Single swaps in a nanobody against a Clostridium DnaJ domain-containing protein

Target, a DnaJ domain-containing protein from Clostridium (possibly one domain of it): MDNLYDILQIDDKTRDIEIKKAYIKMLRKYPPEKCSEEFKKIREAYEILIDPVLKAEYNAFINHKDNINEYRKKVTMH

Starting nanobody (VHH): DVQLVESGGGLVQPGGSLRLSCAASESLSSFYRLAWYRQGPGEQRELVAVISSDGSTNYADSVKGRFTISRDNAKNMVYLLMSNLRPEDTAVYYCNRLGRGPWGQGTQVTVSS

The site lay mostly on the target's helices, together with its N-terminal Met1 and Asp2. It offered a charged stretch (Lys40, Lys41, Arg43, Glu44 and Glu47) and nonpolar surface at Met1, Ile48 and Phe61. In the starting design, the binder's first binding loop, CDR1, met target Lys40, Lys41, Glu44 and the N-terminus. CDR2 covered target Met1 and Phe61, CDR3 lay against Glu44, Glu47 and Ile48, and the framework reached Glu57, Tyr58, Phe61 and His64.

Nothing was measured at the bench: all structures were predicted, and each effect was judged from the computed interface. Residues were numbered sequentially along each chain, without an antibody numbering scheme. Each mutant was built on and compared with the incumbent, the best design up to that point.

1. Asn58Arg, in CDR2, gave a large predicted loss. Asn58 had rested against target Met1 and Phe61, and with arginine there the binder could not be placed on the target with confidence. A long, charged side chain may have been hard to accommodate beside those nonpolar residues in this design, but without a reliable pose the cause remained open. The starting design stayed the incumbent.

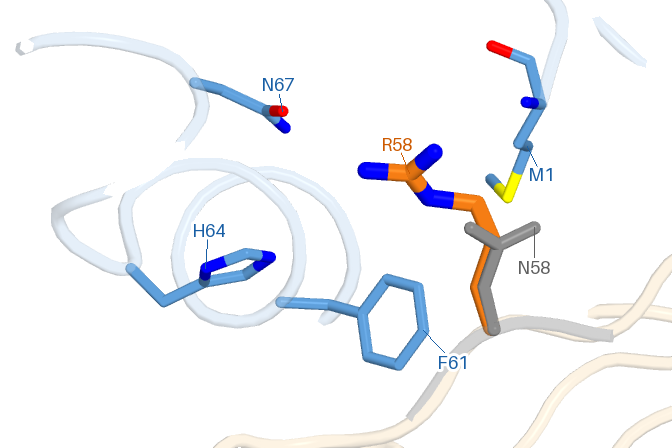
Asn58Arg laid onto the earlier design's pose, with the old side chain in gray, the new one in orange and target Met1, Phe61, His64 and Asn67 in blue. These views use one predicted model apiece and draw its polar contacts as dashes; the text counts only contacts that most of the models share.

2. Leu98Ile, in CDR3, was expected to make a weaker binder. Leucine had lain against both Glu44 and Ile48 of the target, whereas isoleucine kept only Ile48. The two side chains are equal in size and both nonpolar, but isoleucine branches closer to the backbone. That difference in shape probably cost it the reach to Glu44, and Leu98 was retained.

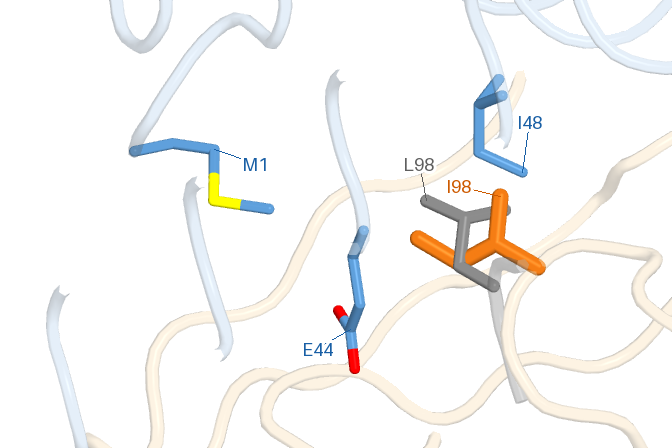
Leu98Ile, shown with target Met1, Glu44 and Ile48.

3. Arg33Lys, in CDR1, came out as a predicted loss. Arg33 had packed against target Met1 and Glu44, formed a salt bridge with Glu44 and hydrogen-bonded to the backbone of Asp2, while its own backbone bonded to Glu44. The lysine mutant yielded no trustworthy pose. Lysine keeps the charge but lacks arginine's flat guanidinium group and its spread of hydrogen-bond donors, so positive charge alone seemed insufficient here. The swap was dropped.

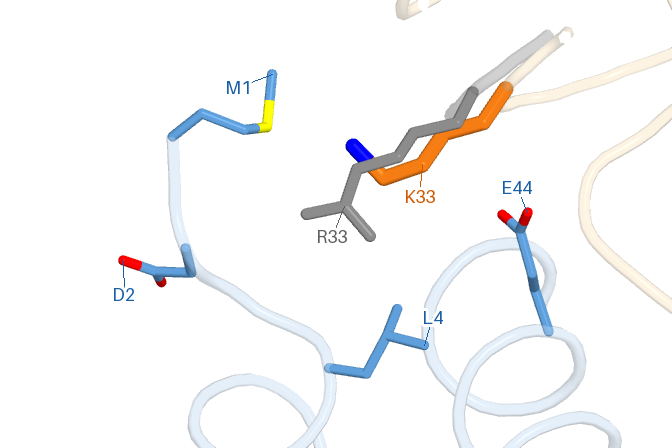
Arg33Lys beside target Met1, Asp2, Leu4 and Glu44.

4. Leu34Met, in CDR1, brought a predicted gain and became the incumbent. Neither leucine nor methionine made steady contact with the target. Elsewhere, the backbone of binder Ser30 gained a hydrogen bond to target Arg43, and binder Val50 lost its contact with target Met1. The more flexible, unbranched methionine may have changed packing within the nanobody and shifted CDR1, though no direct contact accounted for the gain.

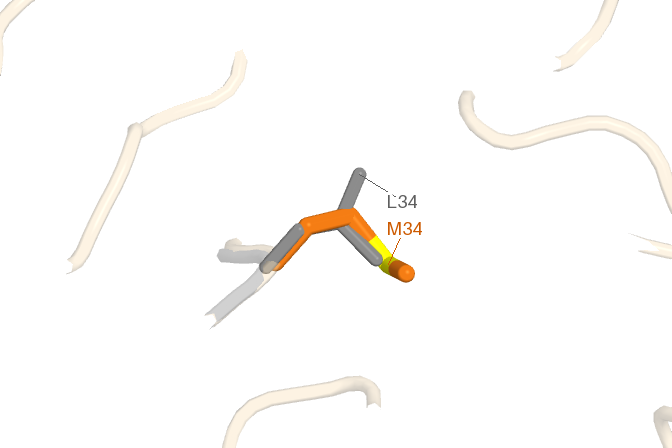
Leu34Met, with no target residue near enough to be drawn.

5. Arg33Val was expected to give a much weaker binder than the Met34 incumbent. In that incumbent, arginine still tied CDR1 to target Met1, Asp2 and Glu44; with valine, the modelled complex became uncertain. A short, branched side chain could supply neither the salt bridge nor the side-chain hydrogen bond, and was presumably too small to make up for them by packing. The incumbent stood.

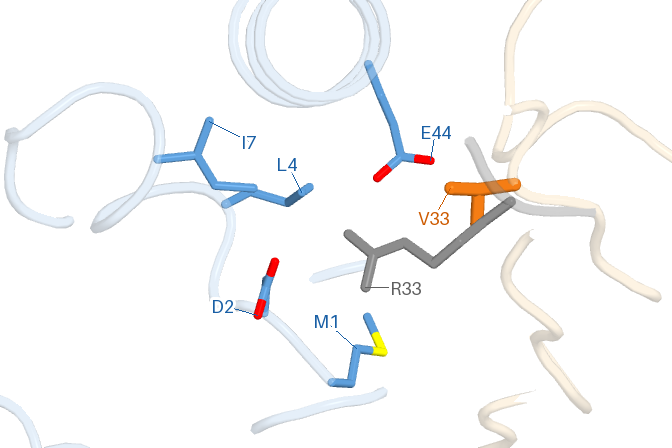
Arg33Val laid onto the earlier design's pose, with target Met1, Asp2, Leu4, Ile7 and Glu44.

6. Val50Ile, in CDR2, led to a predicted loss. The incumbent's valine touched only target Phe61, while isoleucine also reached Met1, and binder Leu47 picked up target Tyr58. In CDR1, however, Ser30 lost its backbone hydrogen bond to target Arg43, and Tyr32 lost its packing against target Lys40 and Glu44. The extra bulk may have eased the binder away from the charged stretch, trading useful contacts for less useful ones. Val50 was kept.

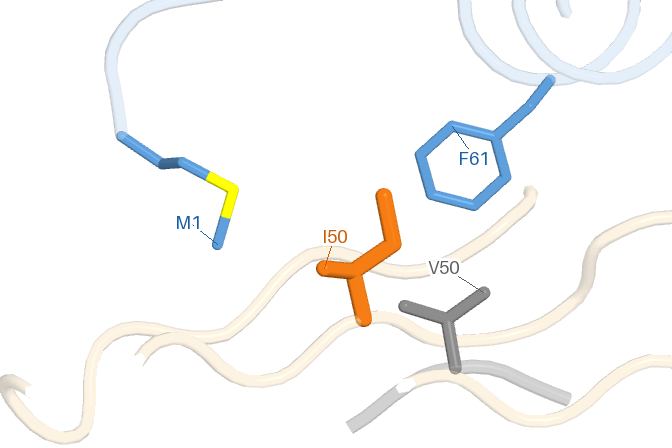
Val50Ile, with target Met1 and Phe61.

7. With Ser29Tyr, in CDR1, the nanobody was expected to be a weaker binder. Position 29 bonded to target Lys40 through its backbone both before and after, and the aromatic ring found no partner on the target. Binder Val50 regained target Met1. These contacts did not explain the loss, and the swap was set aside.

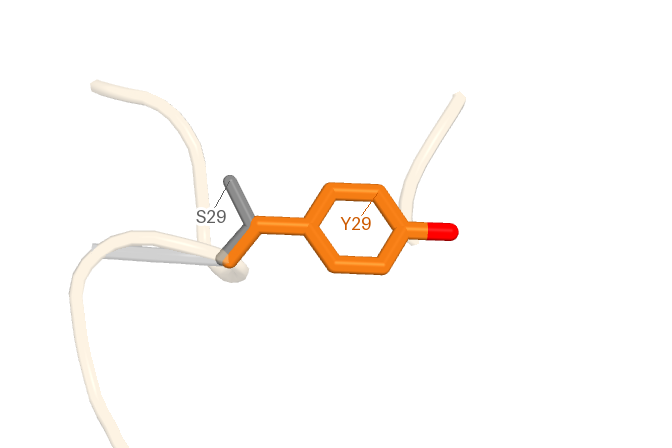
Ser29Tyr, with the old binder laid onto the new pose and no target residue close enough to be drawn.

8. Arg33Tyr produced a predicted gain. Tyrosine gave up the salt bridge and packing with target Glu44 and the hydrogen bond to Asp2. It kept the Met1 contact and the backbone bond to Glu44, and added packing against target Leu4 and Lys41. Around it, binder Tyr32 exchanged packing on target Glu44 for a backbone hydrogen bond to it, while binder Leu47 and Val50 gained target Tyr58 and Met1, respectively. Binder Ser30 lost its bond to target Arg43, and binder Tyr37 lost target Glu57. A broad ring against nonpolar side chains and the hydrocarbon stem of a lysine appeared to be worth more than the ion pair. Tyrosine and arginine both carry a large flat group, which lysine and valine lack. The new incumbent carried Arg33Tyr + Leu34Met.

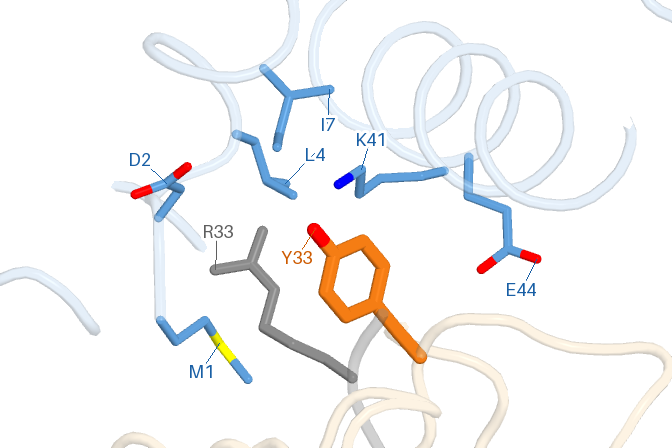
Arg33Tyr among target Met1, Asp2, Leu4, Ile7, Lys41 and Glu44.

9. Tyr33Gln was a predicted loss against that incumbent. Glutamine preserved the backbone hydrogen bond to target Glu44 but none of the ring's packing against Met1, Leu4 and Lys41. Binder Asn58 gained target Met1, and framework Gln44 lost a contact with target Val75. Since the backbone bond survived, the result pointed to side-chain packing as tyrosine's likely advantage, something a slimmer, polar amide did not reproduce. Tyr33 stayed.

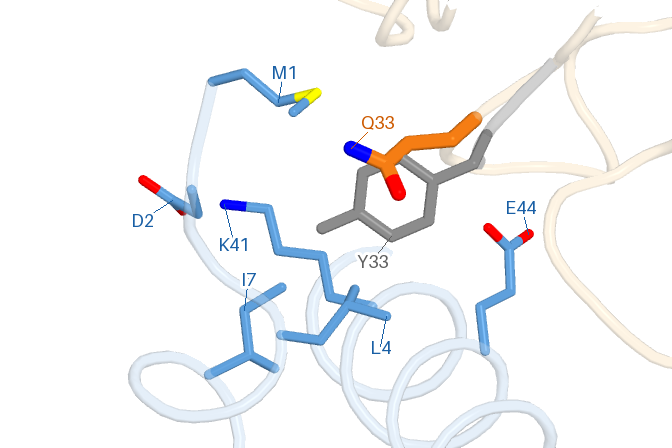
Tyr33Gln, shown with target Met1, Asp2, Leu4, Ile7, Lys41 and Glu44.

10. Gly99Val, in CDR3, was expected to make a stronger binder. Glycine had only grazed target Leu54, whereas valine settled against Glu44, Glu47 and Ile48. It probably filled unused space, meeting the isoleucine and the carbon stems of the two glutamates, and it may also have stiffened the loop. Binder Tyr33, Asn58 and Asp61 gained packing with target Glu44, Met1 and His64, respectively. The salt bridge from binder Arg45 to target Glu57 was lost, as were the contacts of binder Leu47 with target Tyr58 and binder Leu98 with target Leu4. The incumbent became Arg33Tyr + Leu34Met + Gly99Val.

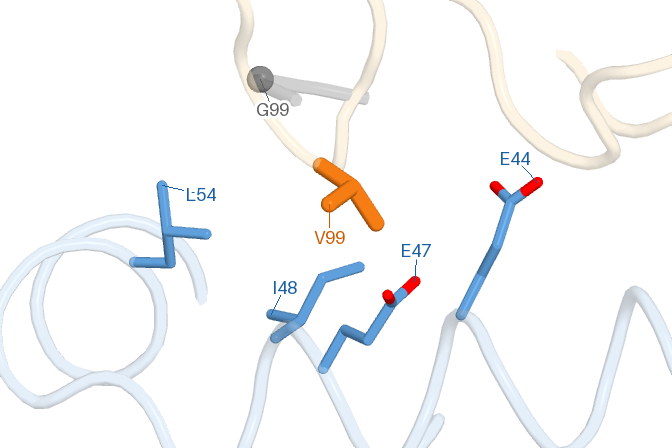
Gly99Val beside target Glu44, Glu47, Ile48 and Leu54.

11. Asn58Lys left predicted binding about the same. Lysine kept asparagine's contacts with target Met1 and Phe61 and extended to Ile62, with no evident benefit. Its tolerance argued against length or positive charge alone as the reason for the Asn58Arg result. The guanidinium group might have mattered, but arginine had been tried on the starting design, so the two were not directly comparable. The incumbent was unchanged.

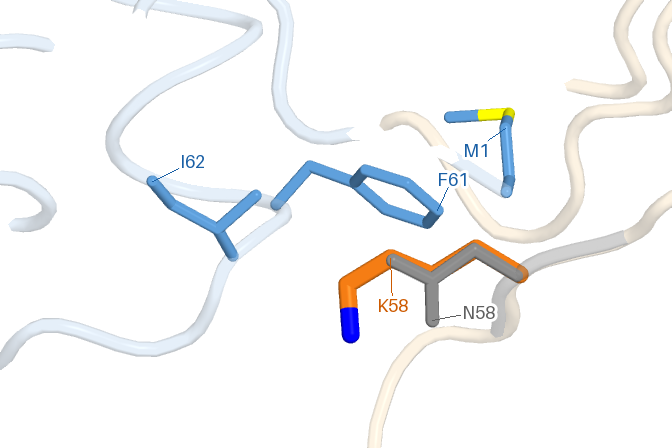
Asn58Lys, with target Met1, Phe61 and Ile62.

12. Asn58Gly gave neither a predicted gain nor a loss. Without a side chain, position 58 only brushed target Met1 and Phe61, but neighbouring binder Thr57 formed a backbone-to-backbone hydrogen bond with target Met1. Either that bond offset the missing packing, or the asparagine had contributed little to begin with. Asn58 remained in the incumbent.

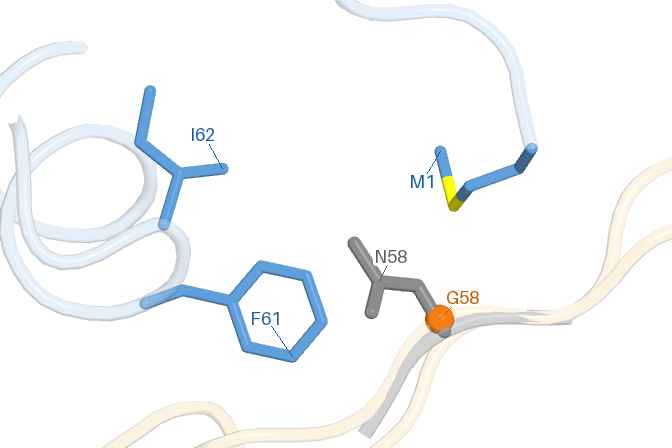
Asn58Gly, shown with target Met1, Phe61 and Ile62.

13. Leu98Pro caused a large predicted loss. The incumbent's leucine sat against target Ile48; the mutant bound in a different modelled pose, with proline against target Phe61 instead. Proline restricts the backbone and removes its amide hydrogen, so it may have distorted CDR3 as well as taking away leucine's reach. Together with Leu98Ile, this suggested that being nonpolar was not enough at this position. The swap was discarded.

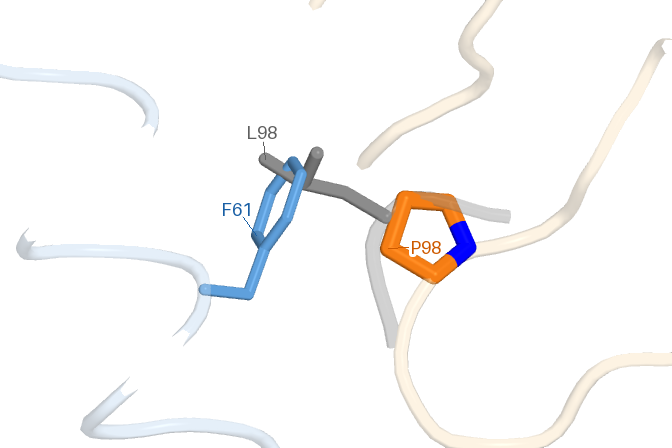
Leu98Pro, with the old binder laid onto the new pose and target Phe61 drawn.

14. Ser30Asn, in CDR1, was expected to bind about as well as the incumbent. Both side chains made only glancing contact with target Lys40, Arg43 and Glu44. Exchanging one small polar residue for another at such a loosely engaged position apparently mattered little, and the swap was not carried forward.

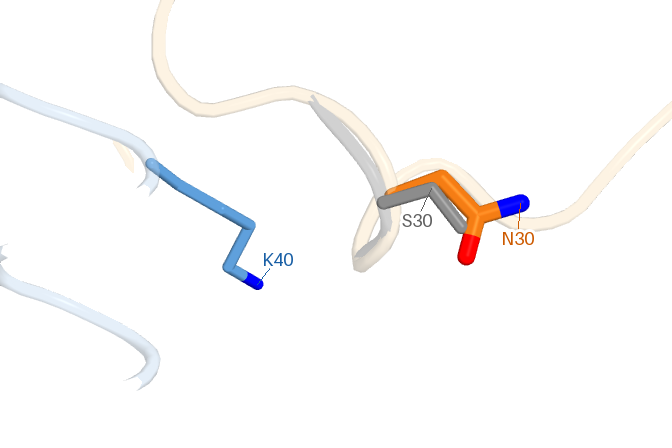
Ser30Asn, with target Lys40.

15. Tyr32His, in CDR1, was expected to make a much weaker binder. Tyr32 had lain against target Lys40 and Lys41 while its backbone bonded to Glu44, and no dependable pose emerged for the histidine mutant. A tyrosine ring can pack along lysine stems and interact favorably with their charged tips. The smaller, more polar imidazole probably did this less well, although the uncertain structure could not confirm it. Tyr32 was retained.

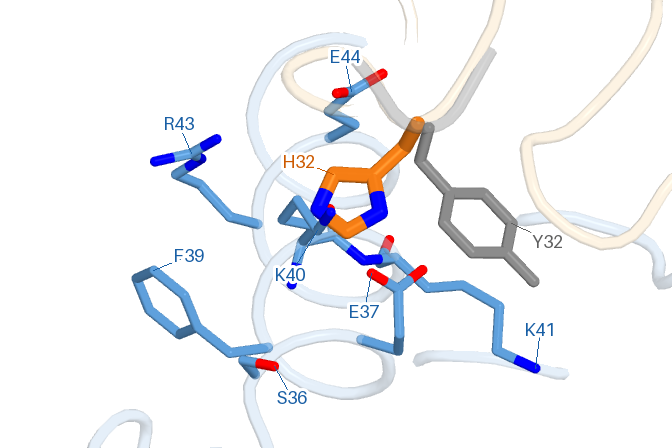
Tyr32His laid onto the earlier design's pose, with target Ser36, Glu37, Phe39, Lys40, Lys41, Arg43 and Glu44.

16. Val50Met made no appreciable difference to predicted binding. Methionine covered target Met1 and Phe61 as valine had, while binder Tyr33 lost its packing on target Glu44 and binder Asn58 lost target Met1. Its flexible chain may have fitted more easily than the branched isoleucine tried on an earlier incumbent, but neither larger residue improved on valine. The incumbent held.

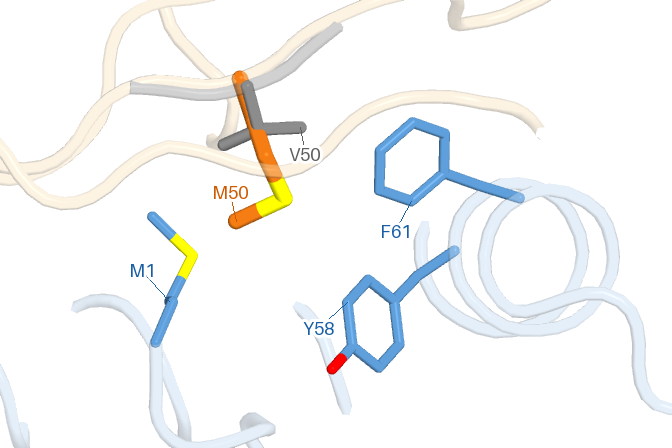
Val50Met beside target Met1, Tyr58 and Phe61.

The best design overall was Arg33Tyr + Leu34Met + Gly99Val. Its interface was predicted with confidence, and it was expected to be a much stronger binder than the starting nanobody.

Final sequence: DVQLVESGGGLVQPGGSLRLSCAASESLSSFYYMAWYRQGPGEQRELVAVISSDGSTNYADSVKGRFTISRDNAKNMVYLLMSNLRPEDTAVYYCNRLVRGPWGQGTQVTVSS

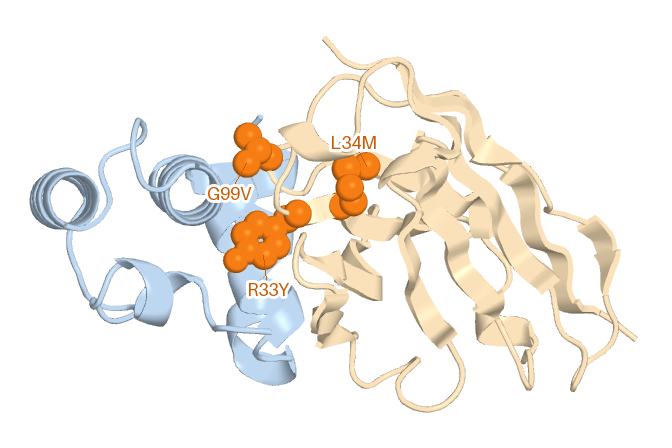
The whole final complex, with the target in pale blue, the binder in pale orange and the side chains of Arg33Tyr + Leu34Met + Gly99Val as orange spheres.

The predictions favored a binder that packed closely around target Glu44 from both CDR1 and CDR3. In CDR1 this meant two tyrosines: Tyr32 against target Lys40 and Lys41, and Tyr33 against target Met1, Leu4 and Glu44, each also bonding to Glu44 through its backbone. In CDR3 it meant nonpolar side chains of suitable shape, with Leu98 on target Ile48 and Val99 on target Glu44, Glu47 and Ile48. Methionine was preferred to leucine at binder position 34, apparently for indirect reasons.

In the final model, binder Arg97 and Arg100 added salt bridges to target Glu44 and Glu57, respectively, and the framework extended over target Phe61, His64, Tyr71, Val75 and Thr76, but no swap tested those binder positions. Over target Met1 and Phe61, valine sufficed at binder position 50, and position 58 accepted asparagine, lysine or glycine.

The predictions disfavored lysine, valine or glutamine at binder position 33, histidine at 32, isoleucine or proline at 98, isoleucine at 50, tyrosine at 29 and, at least in the starting design, arginine at 58. Even on this highly charged surface, they favored well-fitted aromatic and aliphatic side chains at the centre of the interface, where a chemically similar replacement was no guarantee of a similar fit.